# Mutations of an antibody Fv against a DsrE/DsrF-like protein

The target was a DsrE/DsrF-like family protein from Eubacteriales.

Target sequence: MELMKVVFHINEIDKWKTVLANTNNFIKDIGKENVKVEIVANGAAVLIFATSDQNKKNIEIDEISRLSTIGVKINLCKNSLIGFDINDTTLPEYTEVVPSAITKLVKLQMEGYAYIKP

Starting Fv, numbered sequentially along each chain: VH: QVQLVQSGAEVKKPGASVKVSCKAFGYGFIYALIHWVRQAPGQGLEWVGWIFIYLGVARYAQKFQGRVTMTRDTSISTAYMELSRLRSDDTAVYYCAREDVNSEVNAMEYWGQGTMVTVSS VL: DIQMTQSPSSVSASVGDRVTIACQASQSISDNLNWYQQRPGKAPQLLIYKASNLLSGVPSRFSGSGSGTDFTLTINSLQPEDFATYYCQQDIRQPLTFGGGTKLEIK

The predicted pose of the binder on its target:
């Protein structure tokens, strides 16, 4: 089976629920061995990770962590993190900080990822 | 319509603490950043910090780190700022201001009426 | 910290005049610049966000321009209600910082 690749772009905090559901459905439909999924977050979407210094999690953070264990890549825009004073050292190990969300999205699309922004 | 209503004026002695409340009316409080901004008499505006209501996470200007705590109670749509070890140069009007993280505006769009805090011996 | 410098610190003008207020950031803030109006004894009110966007309900006689480090607020044909103090503010990074203010007084 040919590998199906998708990148989800999220820039609004209240869109995490939809993106995570879509990711789960895609993996269930195609099978985790046959997909590559990346999430690229910028803007207010990065605020979901501001909980790291409060020792609290929410349902979305728990689900993001679970998806990362099955191979979903979580990319966070550096400029957005700076804007909300989220220090890289407080982020979960599974996250990747990228210099620019736009550049990452372009690179993934050049690598054959389908672009979806819910 | 969005509205912020703050608690009344306070007079405190040096070394005391003050807790100012900011009650939100209207929709969308859960996805707000509530900023606190102060203004000493005859002076300009100074940012103290913000709290993100949904997650209860706060960030403070370094100047206030260790003396300020921002909290919220979502059941009554209220944010709080507590400033401890008060000194005379903390005398100011303290404003709460709301930024909606899902709005294109992304700025302090709605302001409370202000709370005068006077610190004197 | 990013310092915001406003000029002039005060200006006297008459109803109907055109006034410009300058704001300079100590380093580039792109277009992350907001303008507020504060009438005596009142809370500040947002006028302009992202350097040039008028908030809904703000009269069209207000305009903002600039990017990088140099920004301008322009008020065309002053009205009596425009006599107030104006603040610029950057929000590219914390701490959020305001300019020192420009007091616009009736001549």
């Amino acid at each position: 089976m040919e590998l199906m690749k998708v990148v989800f772009h999220i820039n609004e905090i209240d869109k995490w629920k939809t993106v995570l559901a879509n990711t789960n459905n895609f993996i269930k439909d195609i099978g985790k061995e046959n997909v590559k999924v990346e999430i690229v977050a910028n803007g207010a979407a990065v605020l979901i990770f501001a909980t790291s210094d409060q020792n609290k999690k929410n349902i979305e953070i728990d689900e993001i962590s679970r998806l990362s264990t099955i191979g979903v890549k979580i990319n966070l825009c550096k400029n957005s993190l700076i804007g909300f004073d989220i220090n890289d050292t407080t982020l979960p190990e599974y996250t990747e900080v990228v210099p620019s969300a736009i550049t990452k999205l372009v690179k993934l699309q050049m690598e054959g990822y389908a672009y979806i922004k819910p | 319509q969005v509205q912020l209503v703050q608690s009344g004026a306070e007079v405190k002695k040096p070394g005391a603490s003050v807790k100012v409340s900011c009650k939100a009316f209207g929709y969308g409080f859960i996805y707000a950043l509530i900023h606190w901004v102060r203004q000493a008499p005859g002076q300009g505006l100074e940012w103290v910090g913000w709290i993100f209501i949904y997650l209860g996470v706060a960030r403070y200007a370094q100047k206030f780190q260790g003396r300020v705590t921002m909290t919220r109670d979502t059941s009554i749509s209220t944010a709080y700022m507590e400033l401890s070890r008060l000194r005379s140069d903390d005398t100011a009007v303290y404003y709460c201001a709301r930024e909606d993280v899902n709005s294109e505006v992304n700025a302090m769009e709605y302001w409370g009426q202000g709370t005068m805090v006077t610190v004197s011996s | 910290d990013i310092q915001m410098t406003q000029s002039p610190s005060s200006v006297s003008a008459s109803v109907g005049d055109r006034v410009t207020i300058a704001c300079q950031a100590s380093q580039s803030i792109s277009d992350n610049l907001n303008w507020y109006q504060q009438r005596p004894g009142k809370a500040p009110q947002l006028l302009i966000y992202k350097a040039s966007n008028l908030l809904s309900g703000v009269p069209s006689r207000f305009s903002g321009s600039g990017s990088g480090t140099d920004f301008t607020l322009t008020i065309n044909s002053l009205q009596p209600e425009d006599f107030a103090t104006y603040y610029c503010q950057q929000d590219i990074r914390q701490p959020l910082t305001f300019g020192g203010g420009t007091k616009l007084e009736i001549k």

All structures and binding outcomes described here were predicted by computation, and none was measured in an assay.

## The heavy-chain loops

The first trial introduced heavy-chain N102→D in CDR-H3, where the asparagine had hydrogen-bonded to target D14. Predicted affinity was essentially unchanged, and the parent sequence was retained. The aspartate lay against target E12 and I13 and hydrogen-bonded to the backbone of I13 and D14. Repulsion from target D14 may have offset these gains, as may the lost contacts of heavy-chain L55 with target T51 and heavy-chain R59 with target D53.

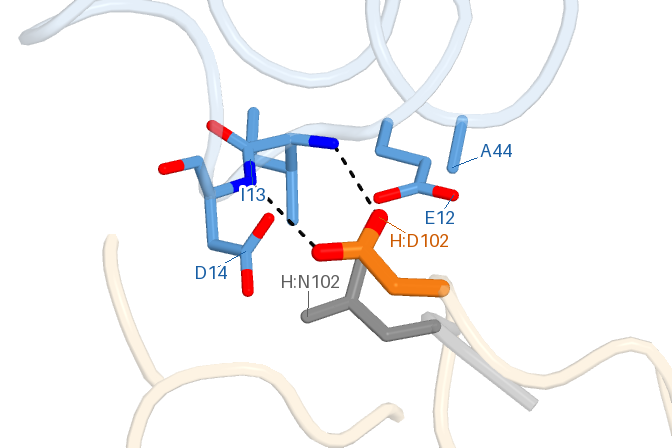
Heavy-chain N102→D, with the old side chain in gray, the new one in orange, and target E12, I13, D14 and A44 in blue. The close-ups each come from a single predicted structure, whose polar contacts are dashed; the discussion ignores those that don't recur across predictions.

Heavy-chain Y54→I replaced a CDR-H2 tyrosine that hydrogen-bonded to target E60. The variant was predicted to bind far more weakly. It could not be placed reliably on the target, perhaps because isoleucine has neither the reach nor a polar group to engage the carboxylate.

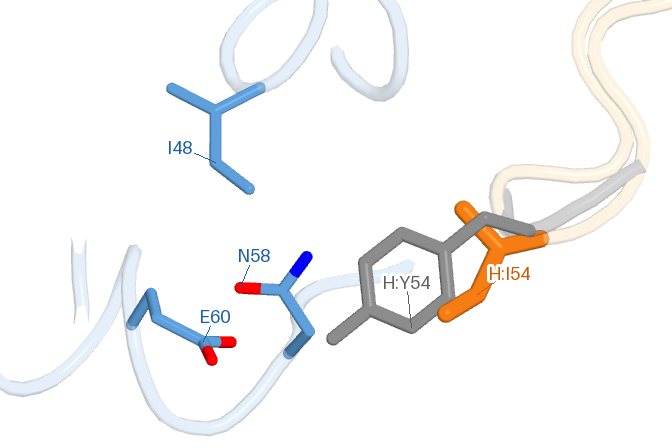
Heavy-chain Y54→I, superimposed on the parent pose, with target I48, N58 and E60.

The next trial combined heavy-chain Y31→R/L33→F/Y54→F. In CDR-H1, Y31 had rested on target I13 and D14 and L33 had grazed target F84, while Y54 had bonded to target E60. The calculation strongly disfavored the combination and gave no dependable binding geometry. Loss of the Y54 hydroxyl may have contributed, but the individual effects could not be separated.

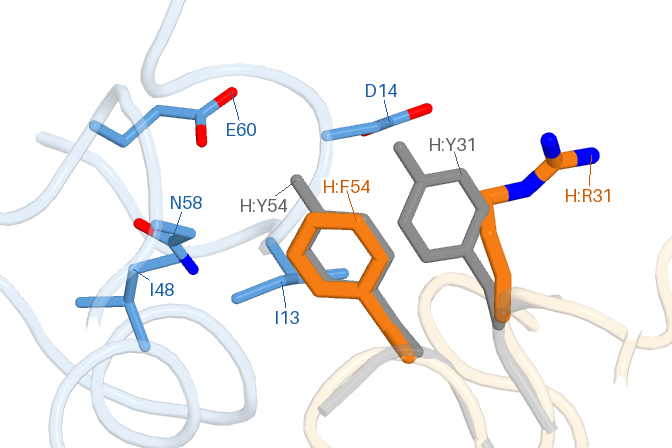
Heavy-chain Y31→R/Y54→F, superimposed on the parent pose, with target I13, D14, I48, N58 and E60.

Heavy-chain N102→R exchanged the hydrogen-bond partner of target D14 for a positively charged residue. Predicted affinity was much lower, and the binding mode was uncertain. Although acidic, this site probably accommodated the short asparagine and aspartate more readily than a long arginine.

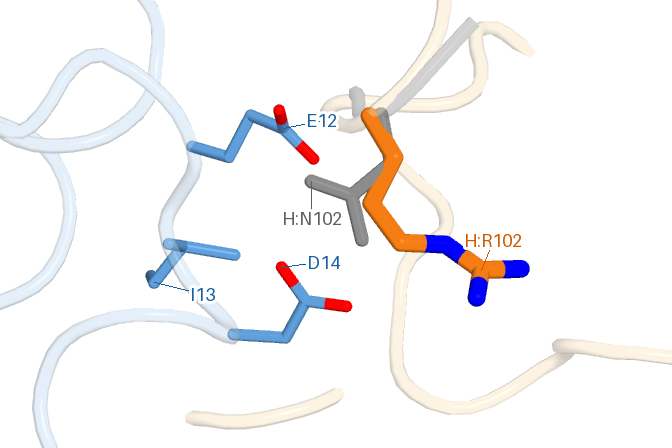
Heavy-chain N102→R with target E12, I13 and D14.

Heavy-chain L55→Y altered a CDR-H2 leucine nestled against target I48, T51 and N58. The mutation was predicted to destabilize the complex severely. No reliable structure emerged, but the aromatic ring may have been too large for the space that leucine filled.

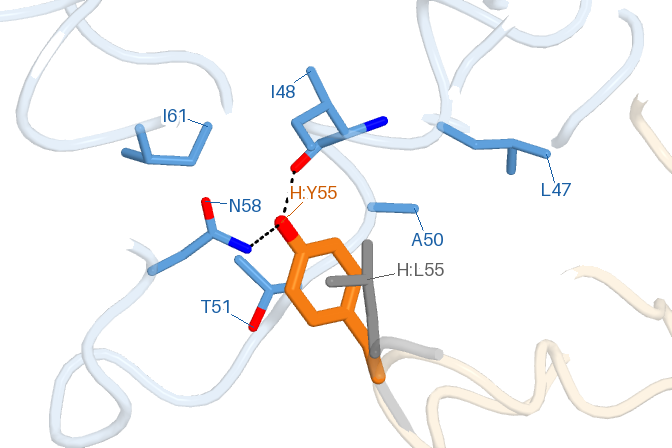
Heavy-chain L55→Y among target L47, I48, A50, T51, N58 and I61.

## CDR-H3 and the region around target F84

Heavy-chain N102→D was then combined with light-chain I92→L/Q94→M in CDR-L3. The asparagine had bonded to target D14, whereas I92 had only brushed target G83, and Q94 target G83, F84 and D85. This variant was predicted to bind more tightly and became the parent sequence.

Light-chain M94 packed against target F84 and D85, while light-chain L92 remained peripheral. Heavy-chain D102 again bonded to the target backbone, close to the negative charges of target E12 and D14, and heavy-chain R59 lost its salt bridge to target D53. Since N102→D alone had been neutral, the gain probably involved the light-chain mutations, although neither was isolated.

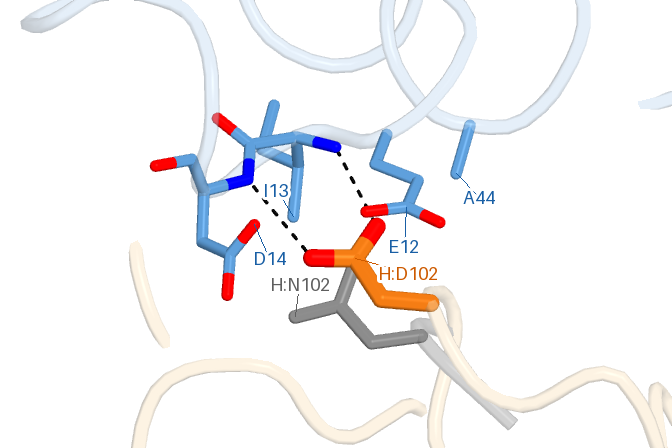
Heavy-chain N102→D with target E12, I13, D14 and A44.

Light-chain M94→L changed the methionine lying against target F84 and D85. Predicted affinity fell sharply, and the Fv had no well-defined placement. Leucine's bulky, branched nonpolar end may have fitted poorly here, suggesting that hydrophobicity alone was insufficient.

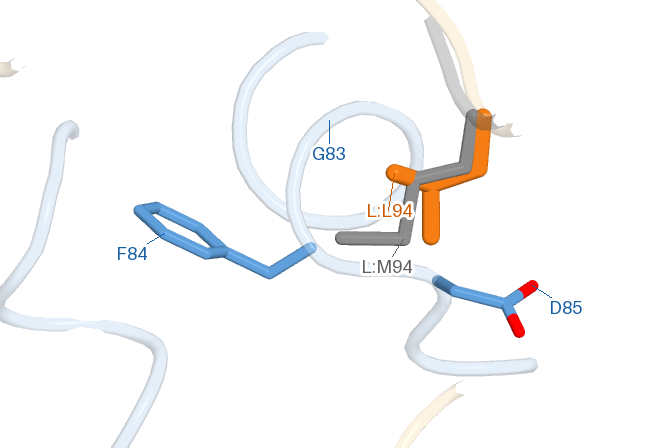
Light-chain M94→L, superimposed on the parent pose, with target G83, F84 and D85.

Heavy-chain N106→S shortened a CDR-H3 residue with no persistent target contact. It was favored by the calculation and carried forward. Serine made no lasting contact either, so the contacts did not explain the gain; an effect on loop conformation was possible.

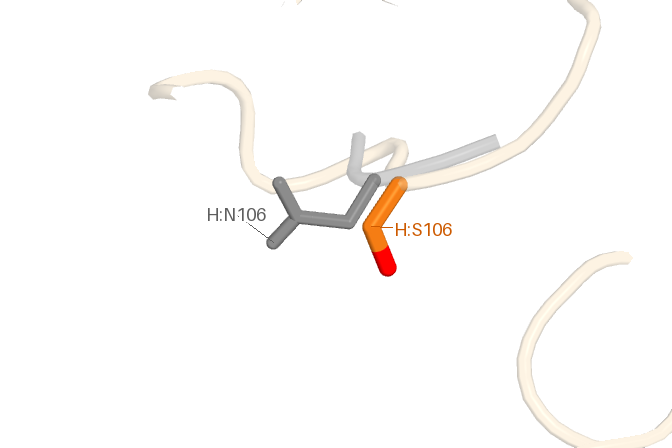
Heavy-chain N106→S, with no target residue near enough to show.

Heavy-chain L33→M replaced the leucine at the edge of target F84. The variant was predicted to bind more weakly and was not retained. Methionine reached target L47 and F84, but packing was lost between heavy-chain W50 and target F84 and between heavy-chain Y54 and target E60. The longer side chain apparently gained its contacts at the expense of existing ones.

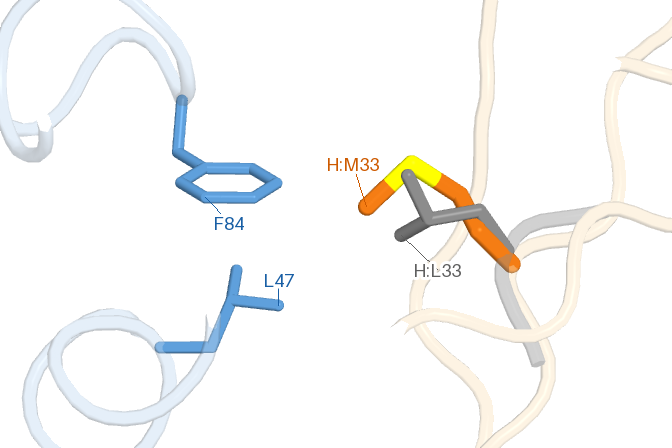
Heavy-chain L33→M with target L47 and F84.

Light-chain M94→P returned to the methionine contacting target F84 and D85. The mutation was predicted to stabilize the complex and entered the parent sequence. Proline kept only the packing against D85, so the benefit may have come from restraining the CDR-L3 backbone in a suitable shape.

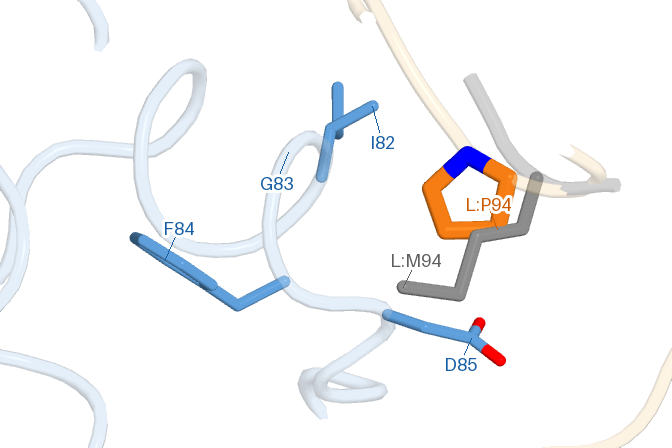
Light-chain M94→P with target I82, G83, F84 and D85.

Heavy-chain E99→H replaced a CDR-H3 glutamate that did not consistently touch the target. Predicted affinity was higher, and the mutation was kept. Histidine likewise formed no stable contact. Any benefit was presumably indirect, perhaps through loop structure or through reduced negative charge opposite an acidic surface.

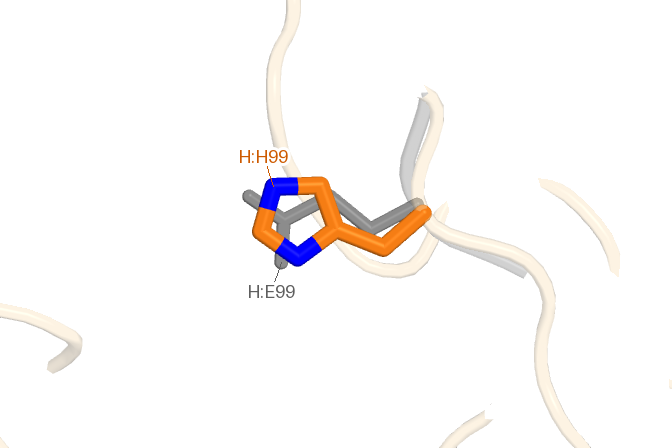
Heavy-chain E99→H, with no target residue close enough to draw.

## The surfaces facing target E60 and D85

Heavy-chain Y54→R replaced the tyrosine that now packed against target I48 and E60 while hydrogen-bonding to the latter. The calculation disfavored this mutation. Arginine formed a salt bridge with E60 but lost the tyrosine's packing, and heavy-chain L55, R59 and V101 lost contacts with target N58, T51 and I13, respectively. Heavy-chain D102 also came near the like charge of target E12. The ion pair seemingly could not compensate for the poorer overall fit.

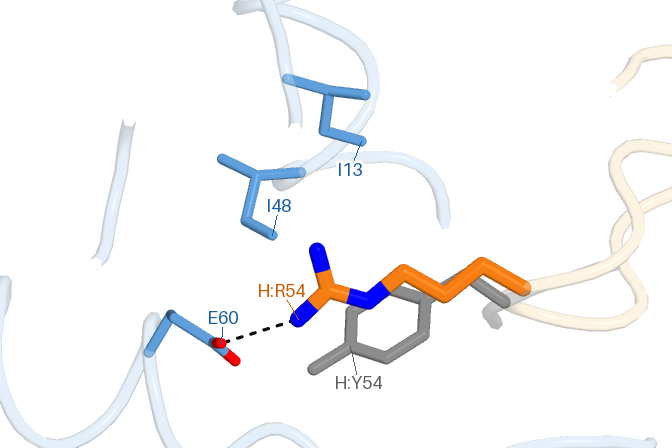
Heavy-chain Y54→R with target I13, I48 and E60.

Heavy-chain Y54→K/H99→K was tested with light-chain R93→T. Y54 had engaged target I48 and E60, H99 had lacked a regular partner, and R93 had leaned on target I82. The variant was predicted to bind much more weakly. K54 only skimmed E60, T93 scarcely reached I82, and K99 made no steady contact. Heavy-chain V101 and D102 also lost their packing on target I13, and heavy-chain R59 its bond to target T51. Reduced packing was a plausible cause, although no single mutation could be held responsible.

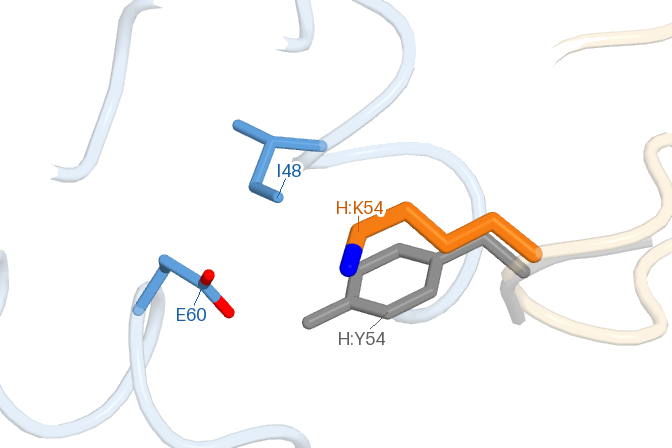
Heavy-chain Y54→K with target I48 and E60.

Light-chain P94→N replaced the proline resting against target D85. Predicted affinity stayed about level, leaving the parent sequence in place. Asparagine both packed against and hydrogen-bonded to D85, and heavy-chain L33 gained contact with target L47. These gains may have been balanced by a more flexible loop and by the loss of the bond between heavy-chain R59 and the target T51 backbone.

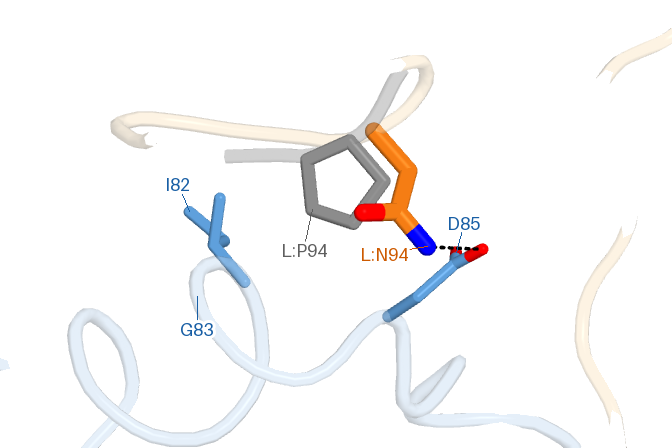
Light-chain P94→N with target I82, G83 and D85.

## The interface as a whole

The best design carried heavy-chain E99→H/N102→D/N106→S and light-chain I92→L/Q94→P. It was predicted to bind far more tightly than the starting Fv, with a confidently modelled interface.

Final sequence: VH: QVQLVQSGAEVKKPGASVKVSCKAFGYGFIYALIHWVRQAPGQGLEWVGWIFIYLGVARYAQKFQGRVTMTRDTSISTAYMELSRLRSDDTAVYYCARHDVDSEVSAMEYWGQGTMVTVSS VL: DIQMTQSPSSVSASVGDRVTIACQASQSISDNLNWYQQRPGKAPQLLIYKASNLLSGVPSRFSGSGSGTDFTLTINSLQPEDFATYYCQQDLRPPLTFGGGTKLEIK

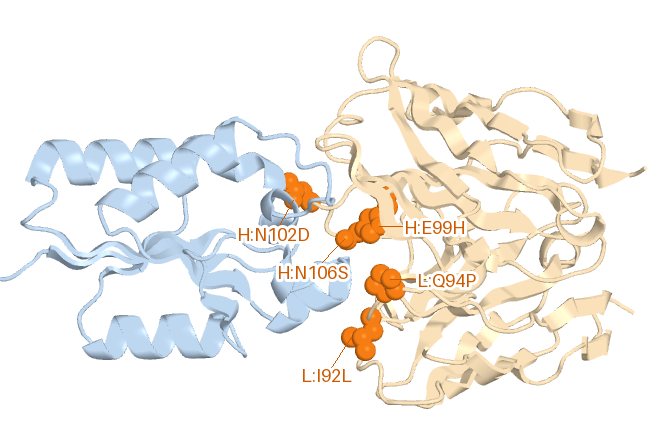
The final complex, with the target in pale blue, the Fv in pale orange, and side chains that differ from the start as orange spheres.

The predictions favored a binder that covered the target's hydrophobic residues with aromatic and aliphatic side chains. Heavy-chain Y31, F52 and V101 met target I13, with the latter two also contacting target L47. Heavy-chain L55 and V57 lay over target I48, A50 and T51, and heavy-chain L33 and W50 against target F84.

At the acidic sites, the preferred design used tyrosine at heavy-chain 54 for both packing and hydrogen bonding to target E60. It had a short polar residue at heavy-chain 102 near target D14, and retained the untested heavy-chain R59 salt bridge to target D85. Proline and asparagine served comparably at light-chain 94, and heavy-chain H99 and S106 were favored without steady target contact.

The calculations argued against arginine at heavy-chain 102, tyrosine at heavy-chain 55, methionine at heavy-chain 33, leucine at light-chain 94, and the tested replacements of heavy-chain Y54. Preserving the existing fit appeared to matter more than adding a complementary charge or an extra contact.